# Mutating a nanobody against a bacterial DUF2442 domain-containing protein

Target, a bacterial DUF2442 domain-containing protein: MFYPIAVKALPSYKLHIEYSDGVIGKLDVSHLVGKGVFAFWNDYHNFEKVYISHNRAIAWSDEIDICPDAAYMEITGKTPHEVFPTLRKELVHA

Starting nanobody (numbered sequentially, like the target): EVQLVESGGGLVQPGGSLRLSCTASGMIFGIYEMGWYRQAPGNQRELAATITIFGRIDYADSVKGRFTISRDKNTVYLQMNSLKPEDTAVYYCHLFPLGRRLRGPEYWGQGTQVTVSS

A model of the two together, with the target as the first chain:
């Protein structure tokens, strides 16, 4: 089981993130800037206020966060199947 | 109920172009990764292109420089240029949903035929 324990904003919309299992990495979130709730980041001082929330989200407010599992997969390059080996395979018929 | 709506396939001459699209609806959570896998007759399904919510892109070596993947929310696009007969395949939209500590199933589209022939 892994969860984030520390986060810090870096220049150019990057985050330094540390996880409970010792994974440490940088995440580039620039592709989200200006989109939806992330318009909040248009003021860079707002982006810099990132923290680990009580429920272990990577957050800027109660309304603005990113999924720590997605960040983990992005940092490590691991596939969802590598991270969660119990995923079901299913073809959904439309 | 999750639904994947694919479009854009068809028959094209060598050197031509096609643009595939795939829109996901019915998701309660966001989508971490979307993309396209392809399968030619007699072959295993292989990655063509994928893109994550953070913008990380993976291409098969055989399509690099000719295919461009892009994403707008729950819609993924594959611009296929300089098409070759070897690109002939069924192209399957694929997505992996986002969620805390638990993942729902991955999703596959019904497939879109792309045929490159003179």
């Amino acid at each position: 089981m892994f969860y984030p324990i520390a986060v810090k904003a870096l220049p150019s919309y990057k985050l330094h993130i540390e996880y409970s299992d010792g994974v440490i990495g940088k995440l580039d979130v620039s592709h989200l800037v200006g989109k939806g709730v992330f318009a909040f980041w248009n003021d860079y001082h707002n982006f810099e206020k990132v923290y680990i929330s009580h429920n272990r989200a990577i957050a800027w407010s109660d309304e603005i966060d990113i999924c720590p599992d997605a960040a983990y997969m992005e940092i490590t390059g691991k596939t969802p199947h590598e991270v969660f080996p119990t995923l079901r395979k299913e073809l959904v018929h439309a | 109920e999750v639904q994947l709506v694919e479009s854009g396939g068809g028959l094209v001459q060598p050197g031509g172009s096609l643009r595939l699209s795939c829109t996901a609806s019915g998701m309660i959570f966001g989508i971490y990764e979307m993309g396209w896998y392809r399968q030619a007759p007699g072959n295993q399904r292989e990655l063509a292109a994928t893109i994550t919510i953070f913008g990380r892109i993976d291409y098969a070596d055989s399509v690099k420089g000719r295919f461009t993947i892009s994403r707008d929310k729950n819609t993924v696009y594959l611009q296929m240029n300089s098409l070759k007969p070897e690109d002939t395949a069924v192209y399957y939209c694929h997505l992996f949903p986002l969620g805390r500590r638990l993942r729902g199933p991955e999703y596959w589209g019904q497939g879109t035929q792309v045929t490159v022939s003179s």

All structures and binding effects here are computed estimates that only experiments could confirm.

## Design 1: Leu98Ala + Leu102Ile

Introduced into CDR3 of the starting nanobody, Leu98Ala + Leu102Ile boosted predicted binding. Alanine kept leucine's contact with target Cys67. Leu102 had lacked a steady partner, whereas isoleucine lay against target Asp69, Met73 and Phe84 and formed a backbone hydrogen bond to Asp69. This added nonpolar contact may have outweighed a lost hydrogen bond from framework Gln110 to target His93. Both mutations were kept.

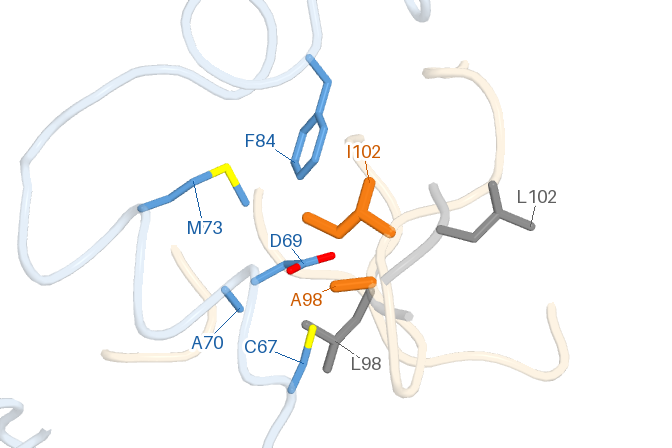
Leu98Ala + Leu102Ile near target Cys67, Asp69, Met73 and Phe84, with old side chains gray, new ones orange and target residues blue. These views use one predicted model apiece and draw its polar contacts as dashes; only those that persist from model to model count as bonds in the text.

## Design 2: Thr52Ser + Arg101Lys + Gly104Tyr

Here Thr52Ser + Arg101Lys + Gly104Tyr sharply lowered predicted binding relative to the best design so far. In CDR2, Thr52 had hydrogen-bonded to target Glu74; in CDR3, Arg101 had formed a salt bridge with target Asp69, and Gly104 had grazed target Leu87. The variant could not be placed reliably, so the cause remained unclear.

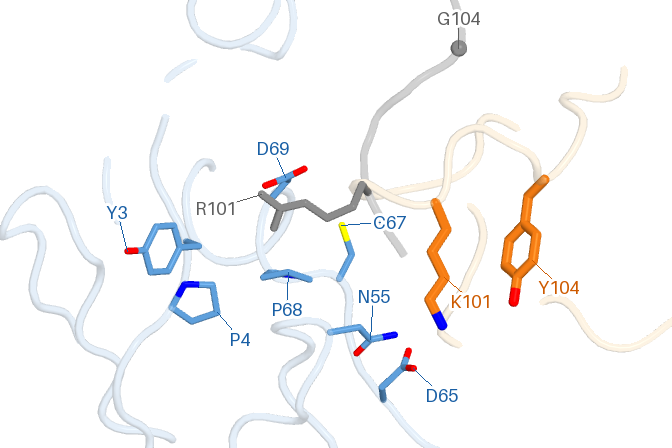
Arg101Lys + Gly104Tyr with target Tyr3, Cys67 and Asp69.

## Design 3: Ile57Leu + Gly104Pro

Ile57Leu + Gly104Pro yielded a binder expected to grip the target far less firmly than the best design so far. Ile57 in CDR2 had made no lasting contact, and Gly104 only a marginal one. No dependable model of the complex emerged, and the old contacts did not explain the decline.

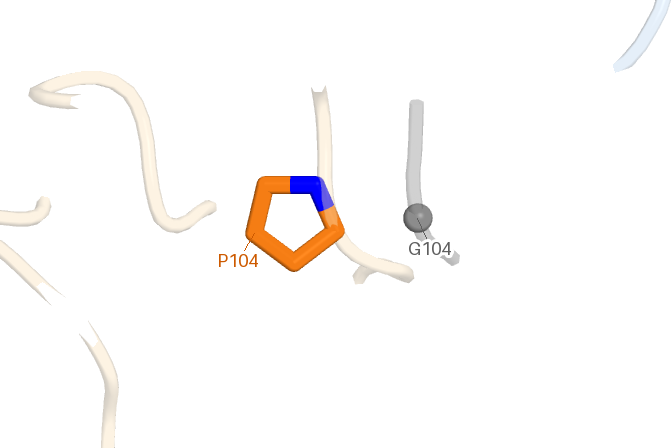
Gly104Pro, with no target residue near enough to draw.

## Design 4: Phe29Ser + Ile53Leu + Gly104Pro + Pro105Ala

For Phe29Ser + Ile53Leu + Gly104Pro + Pro105Ala, predicted affinity improved on the best design so far. CDR1 position 29 still had no steady contact, and CDR2 position 53 still met target Leu32. In CDR3, Pro104 settled against target Phe84 and Leu87 and made a backbone hydrogen bond with Arg88. Ala105 also reached target Arg88, where proline had only skimmed Glu90.

Elsewhere, binder Val2, Phe54 and Phe96 gained contacts with target Val92, Ile66 and Phe84, respectively. Moving the rigid proline may have fitted CDR3 better to this nonpolar surface, although Design 3 showed that Gly104Pro did not guarantee a gain. All four mutations were carried forward.

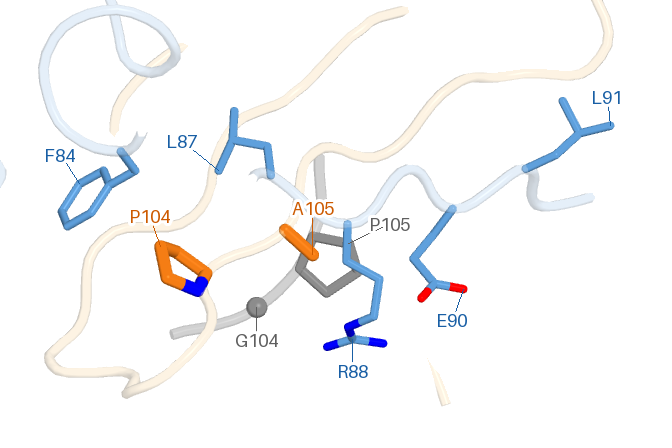
Gly104Pro + Pro105Ala beside target Phe84, Leu87, Arg88 and Glu90.

## Design 5: Glu33Leu + Arg56Ser + Asp58Asn

Swapped into the best design so far, Glu33Leu + Arg56Ser + Asp58Asn strengthened modelled binding. Binder Glu33 had hardly reached target Pro80, but leucine rested against it, a plausibly better partner for a nonpolar ring. In CDR2, Ser56 replaced arginine's salt bridge to target Glu74 with a hydrogen bond, while position 58 remained unengaged. Binder Arg100 gained contact with target Asp69. All three mutations were retained, their individual contributions unresolved.

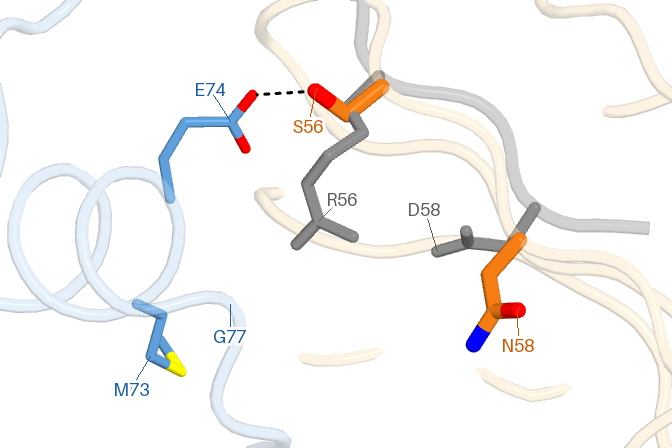
Arg56Ser + Asp58Asn near target Met73, Glu74 and Gly77.

## Design 6: Tyr32Ser + Leu53Ser + Gly99Lys + Pro104Ile

Here Tyr32Ser + Leu53Ser + Gly99Lys + Pro104Ile greatly reduced predicted binding. Tyr32 in CDR1 had covered target Ala70, Met73 and Glu74, hydrogen-bonding to the glutamate's side chain and backbone. Leu53 had met target Leu32, Gly99 had brushed Cys67, and Pro104 had engaged Phe84 and Arg88. The new binding position was uncertain, but small polar serines probably could not replace the lost nonpolar surface.

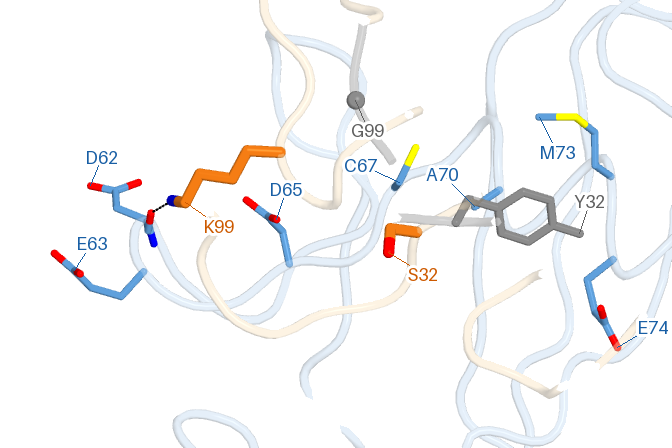
Tyr32Ser + Gly99Lys with target Cys67, Ala70, Met73 and Glu74.

## Design 7: Tyr32Met + Pro104His

Tyr32Met + Pro104His gave a binder predicted to hold the target much less firmly than the best design so far. Methionine touched target Asp69, Ala70 and Met73 but, lacking a hydroxyl, lost tyrosine's hydrogen bonds to Glu74. His104 kept target Phe84 and hydrogen-bonded to Asp69, but dropped the backbone bond to Arg88. Binder Val2, Phe54 and Arg100 also lost contacts, suggesting a looser fit overall.

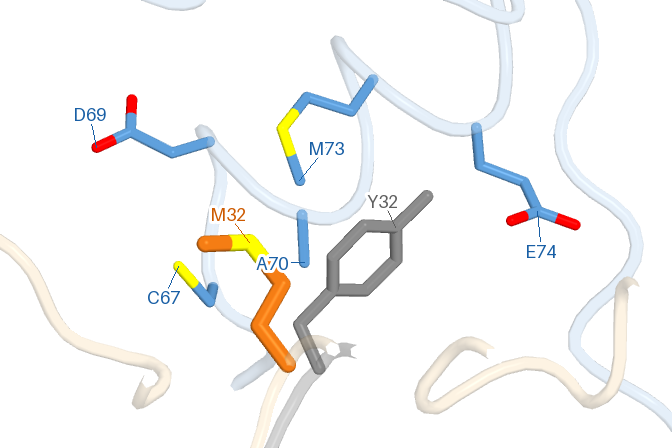
Tyr32Met beside target Asp69, Ala70, Met73 and Glu74.

## Design 8: Thr52Asn + Ser56Asn

With Thr52Asn + Ser56Asn, computed affinity declined from the best design so far. Both CDR2 asparagines hydrogen-bonded to target Glu74, as their predecessors had, yet binder Tyr32 lost its own bonds to that residue. Binder Arg100 traded target Asp69 for a hydrogen bond to the backbone of target Asn55. The two amides together may have disturbed the arrangement of donors around the glutamate.

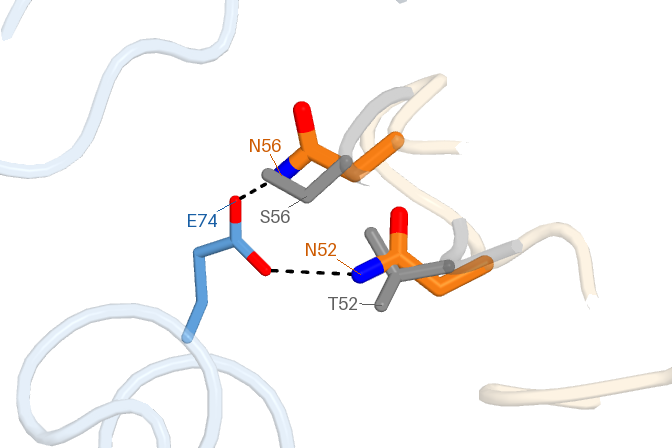
Thr52Asn + Ser56Asn around target Glu74.

## Design 9: Pro97Arg + Arg103Gly

Placed in the best design so far, Pro97Arg + Arg103Gly enhanced predicted binding. Neither CDR3 position contacted the target steadily before or after. Binder Val2 even lost target Val92, and binder Leu4 and Trp108 lost backbone hydrogen bonds to target Ala94 and Glu90. Contacts therefore did not explain the gain; removing a proline and adding a glycine may have relaxed the loop. Both mutations were kept.

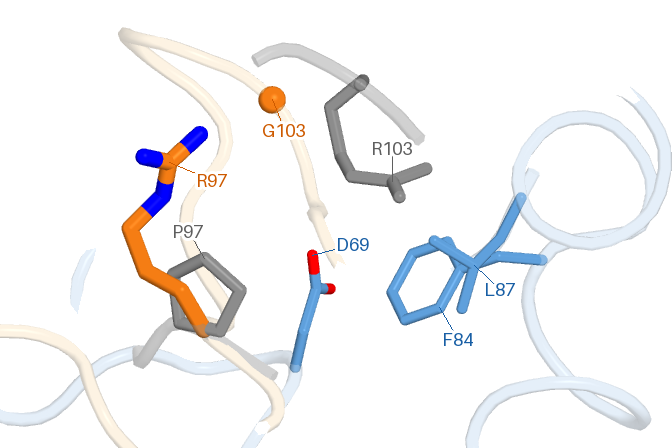
Pro97Arg + Arg103Gly with target Asp69, Phe84 and Leu87.

## Design 10: Tyr32Trp + Ser56His + Pro104Asn

Here Tyr32Trp + Ser56His + Pro104Asn lowered expected binding substantially. Tryptophan kept tyrosine's partners and added target Pro80, but lost the hydrogen bond to the Glu74 backbone. His56 scarcely reached target Glu74, to which serine had bonded. Asn104 still met target Phe84 and added a hydrogen bond to Asp69. The new contacts apparently could not offset the loss of hydrogen bonds at Glu74.

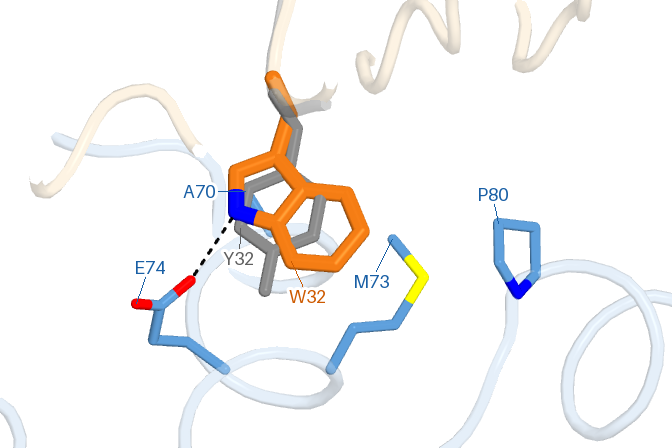
Tyr32Trp beside target Ala70, Met73, Glu74 and Pro80.

## Design 11: Thr52Lys + Ser56Gly + Ala105Asp + Glu106Lys

Thr52Lys + Ser56Gly + Ala105Asp + Glu106Lys produced a binder whose modelled grip was far weaker than that of the best design so far. No credible arrangement of the complex was found. The mutations removed both CDR2 hydroxyls bonded to target Glu74, put a charge near target Leu87, and reversed the charge of Glu106, which had hydrogen-bonded to target His81. Any of these could have contributed.

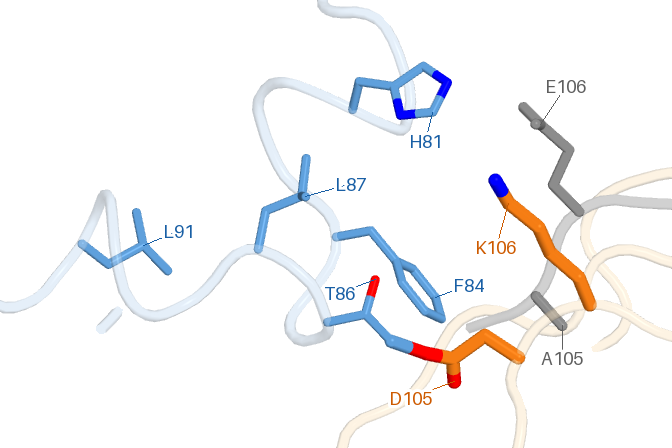
Ala105Asp + Glu106Lys near target His81, Phe84 and Leu87.

## Design 12: Phe96Leu + Glu106Leu

For Phe96Leu + Glu106Leu, predicted affinity fell below the best design so far. Phe96 in CDR3 had spanned target Met73, Pro80, Phe84 and Leu87; the smaller leucine reached only Met73 and Pro80. Leu106 kept target Leu87 but could not hydrogen-bond to His81. Binder Arg100 also lost its salt bridge to target Asp69 and its hydrogen bond to the target Phe2 backbone, suggesting effects further along the loop.

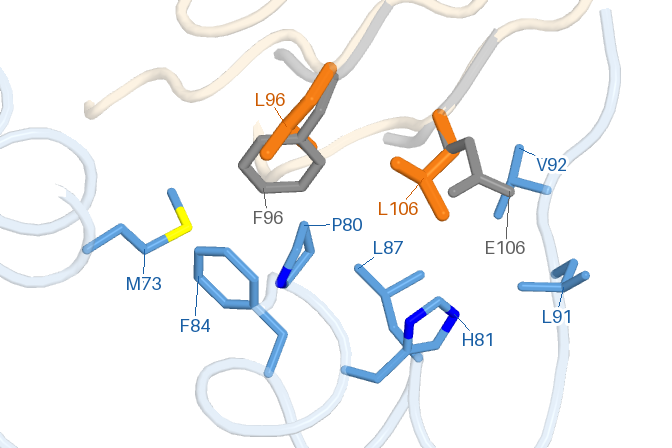
Phe96Leu + Glu106Leu among target Met73, Pro80, His81, Phe84 and Leu87.

## Design 13: Gly55Ile + Ala98Pro

Added to the best design so far, Gly55Ile + Ala98Pro severely impaired predicted binding. In CDR2, Ile55 pressed against target His31, which glycine had only grazed. In CDR3, position 98 exchanged target Ala70 for Cys67 and Met73. The nanobody shifted, separating binder Leu53 from target Leu32 and binder Arg100 from target Phe2 and Asp69. Added bulk or a restricted backbone may have displaced it.

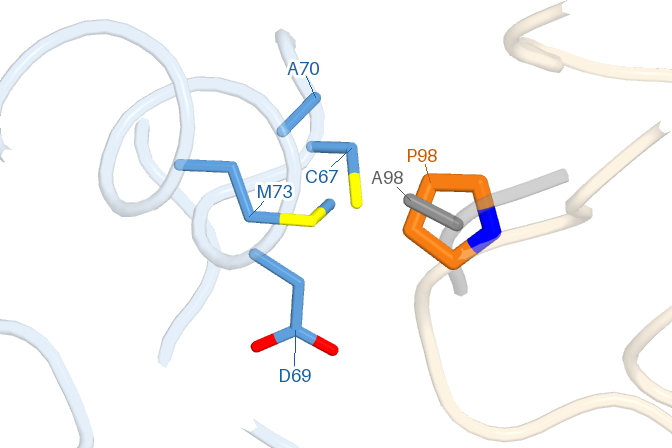
Ala98Pro beside target Cys67, Asp69, Ala70 and Met73.

## Design 14: Phe54Arg + Ala98Trp

Here Phe54Arg + Ala98Trp caused a large drop in computed binding, and the complex could not be modelled reliably. Phe54 in CDR2 had nestled among target Leu27, Val29, Leu32, Ile66, Ala70 and Glu74, with a backbone hydrogen bond to His31. Arginine's charge probably suited this largely hydrophobic pocket poorly, and tryptophan may have been too bulky where Ala98 had met target Ala70.

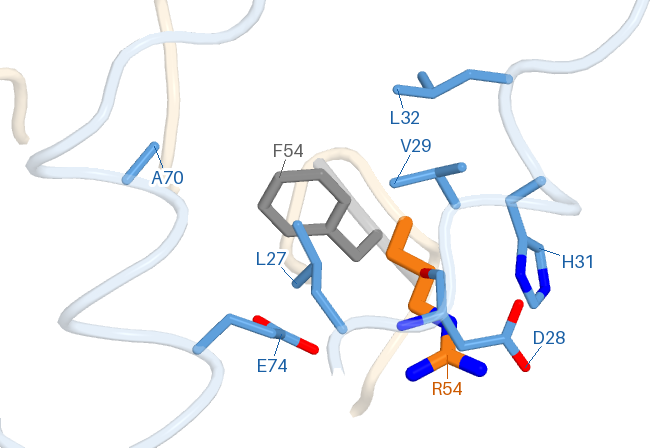
Phe54Arg, overlaid on the earlier complex, among target Leu27, Val29, His31, Leu32, Ala70 and Glu74.

## Design 15: Phe54Trp + Gly55Ala

Phe54Trp + Gly55Ala yielded a binder expected to grip less firmly than the best design so far. Tryptophan touched target Leu27, Val29, His31 and Glu74 but lost Leu32, Ile66, Ala70 and the backbone bond to His31, suggesting that its larger ring did not seat fully. Ala55 made no steady contact, and binder Leu53 lost target Leu32. New contacts from binder Tyr37 and Glu106 to target His81 apparently did not compensate.

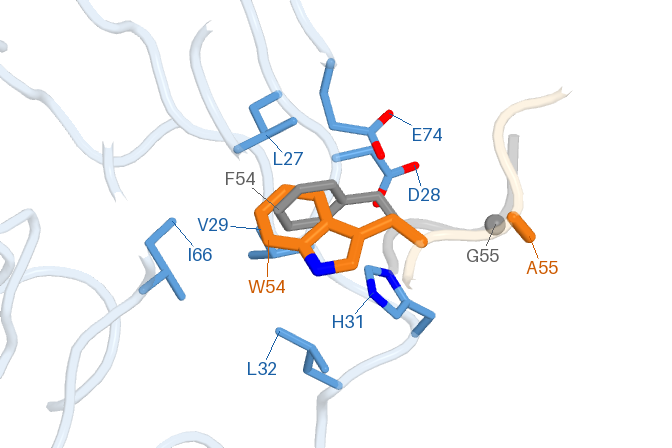
Phe54Trp + Gly55Ala near target Leu27, Val29, His31, Leu32, Ile66 and Glu74.

## Design 16: Leu53Pro + Phe54Leu + Gly55Glu + Arg100Gly

With Leu53Pro + Phe54Leu + Gly55Glu + Arg100Gly, predicted affinity fell far below the best design so far, and the binder's placement was uncertain. The CDR2 mutations rebuilt the segment facing target His31 and Leu32 and removed the pocket-filling ring. Glycine at 100 removed the charge paired with target Asp69. Disturbing both loops was plausibly costly, but no single cause could be isolated.

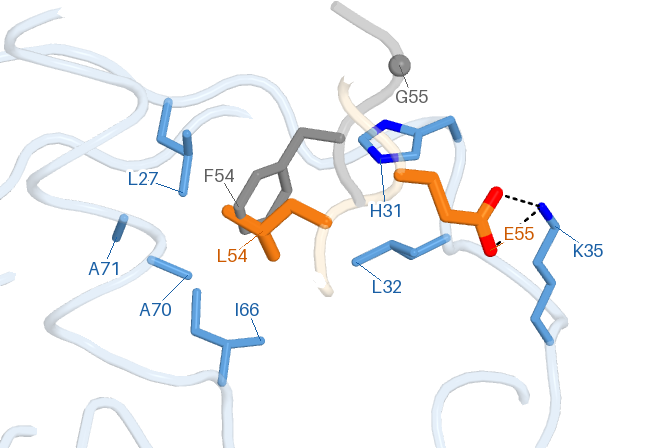
Phe54Leu + Gly55Glu near target Leu27, His31, Leu32, Ile66 and Ala70.

## Design 17: Phe54Thr + Phe96Tyr + Ala98Asn

Swapped into the best design so far, Phe54Thr + Phe96Tyr + Ala98Asn greatly weakened modelled binding. The nanobody adopted a different orientation. Thr54 hydrogen-bonded to target His31 and Glu74 but left the pocket's nonpolar residues. Tyr96 kept target Phe84 while exchanging Met73, Pro80 and Leu87 for Cys67 and Asp69. Asn98 moved from target Ala70 to Pro68 and Asp69. Both bonded to Asp69, but these polar contacts seemed a poor substitute for hydrophobic burial.

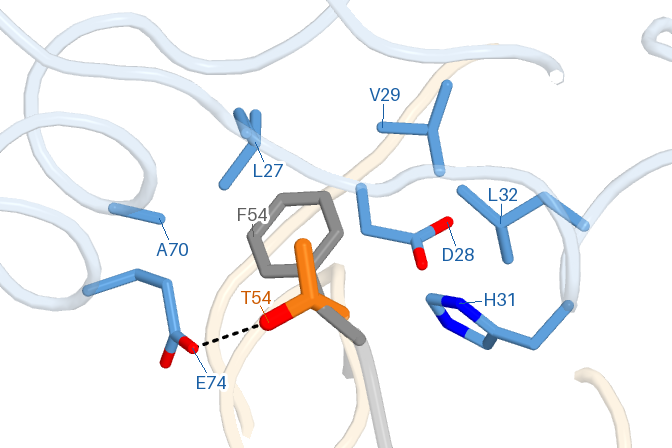
Phe54Thr with target Leu27, Val29, His31, Leu32, Ala70 and Glu74.

## What the predictions favored

Design 9 was the best overall, combining the mutations of Designs 1, 4, 5 and 9. Its interface was modelled with confidence, and its predicted binding far exceeded that of the starting nanobody.

Final nanobody: EVQLVESGGGLVQPGGSLRLSCTASGMISGIYLMGWYRQAPGNQRELAATITLFGSINYADSVKGRFTISRDKNTVYLQMNSLKPEDTAVYYCHLFRAGRRIGPAEYWGQGTQVTVSS

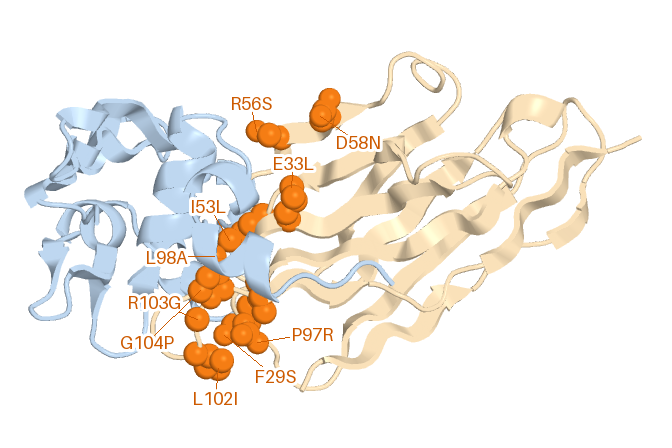
The final complex, with the target pale blue, the binder pale orange and side chains that differ from the start shown as orange spheres.

Because mutations came in groups, preferences at single positions remained inferences. The predictions favored phenylalanine at two binder positions: 54, in the pocket lined by target Leu27, Val29, Leu32, Ile66 and Ala70, and 96, across target Met73, Pro80, Phe84 and Leu87. Nonpolar binder residues supported them, with Leu33 on target Pro80, Leu53 on Leu32, Ala98 on Ala70 and Pro104 on Phe84.

The favored polar arrangement was a set of hydroxyls, from binder Tyr32, Thr52 and Ser56, around the helical target residue Glu74. Binder Arg100 supplied a positive charge for target Asp69 and a bond to the Phe2 backbone, while binder Glu106 hydrogen-bonded to target His81.

The predictions argued against combinations that replaced Tyr32, either phenylalanine or Pro104, enlarged Gly55 or Ala98, or disturbed the hydrogen bonds around target Glu74. They favored preserving this mixture of fitted nonpolar side chains and well-placed polar groups over adding bulk or new hydrogen bonds at its expense.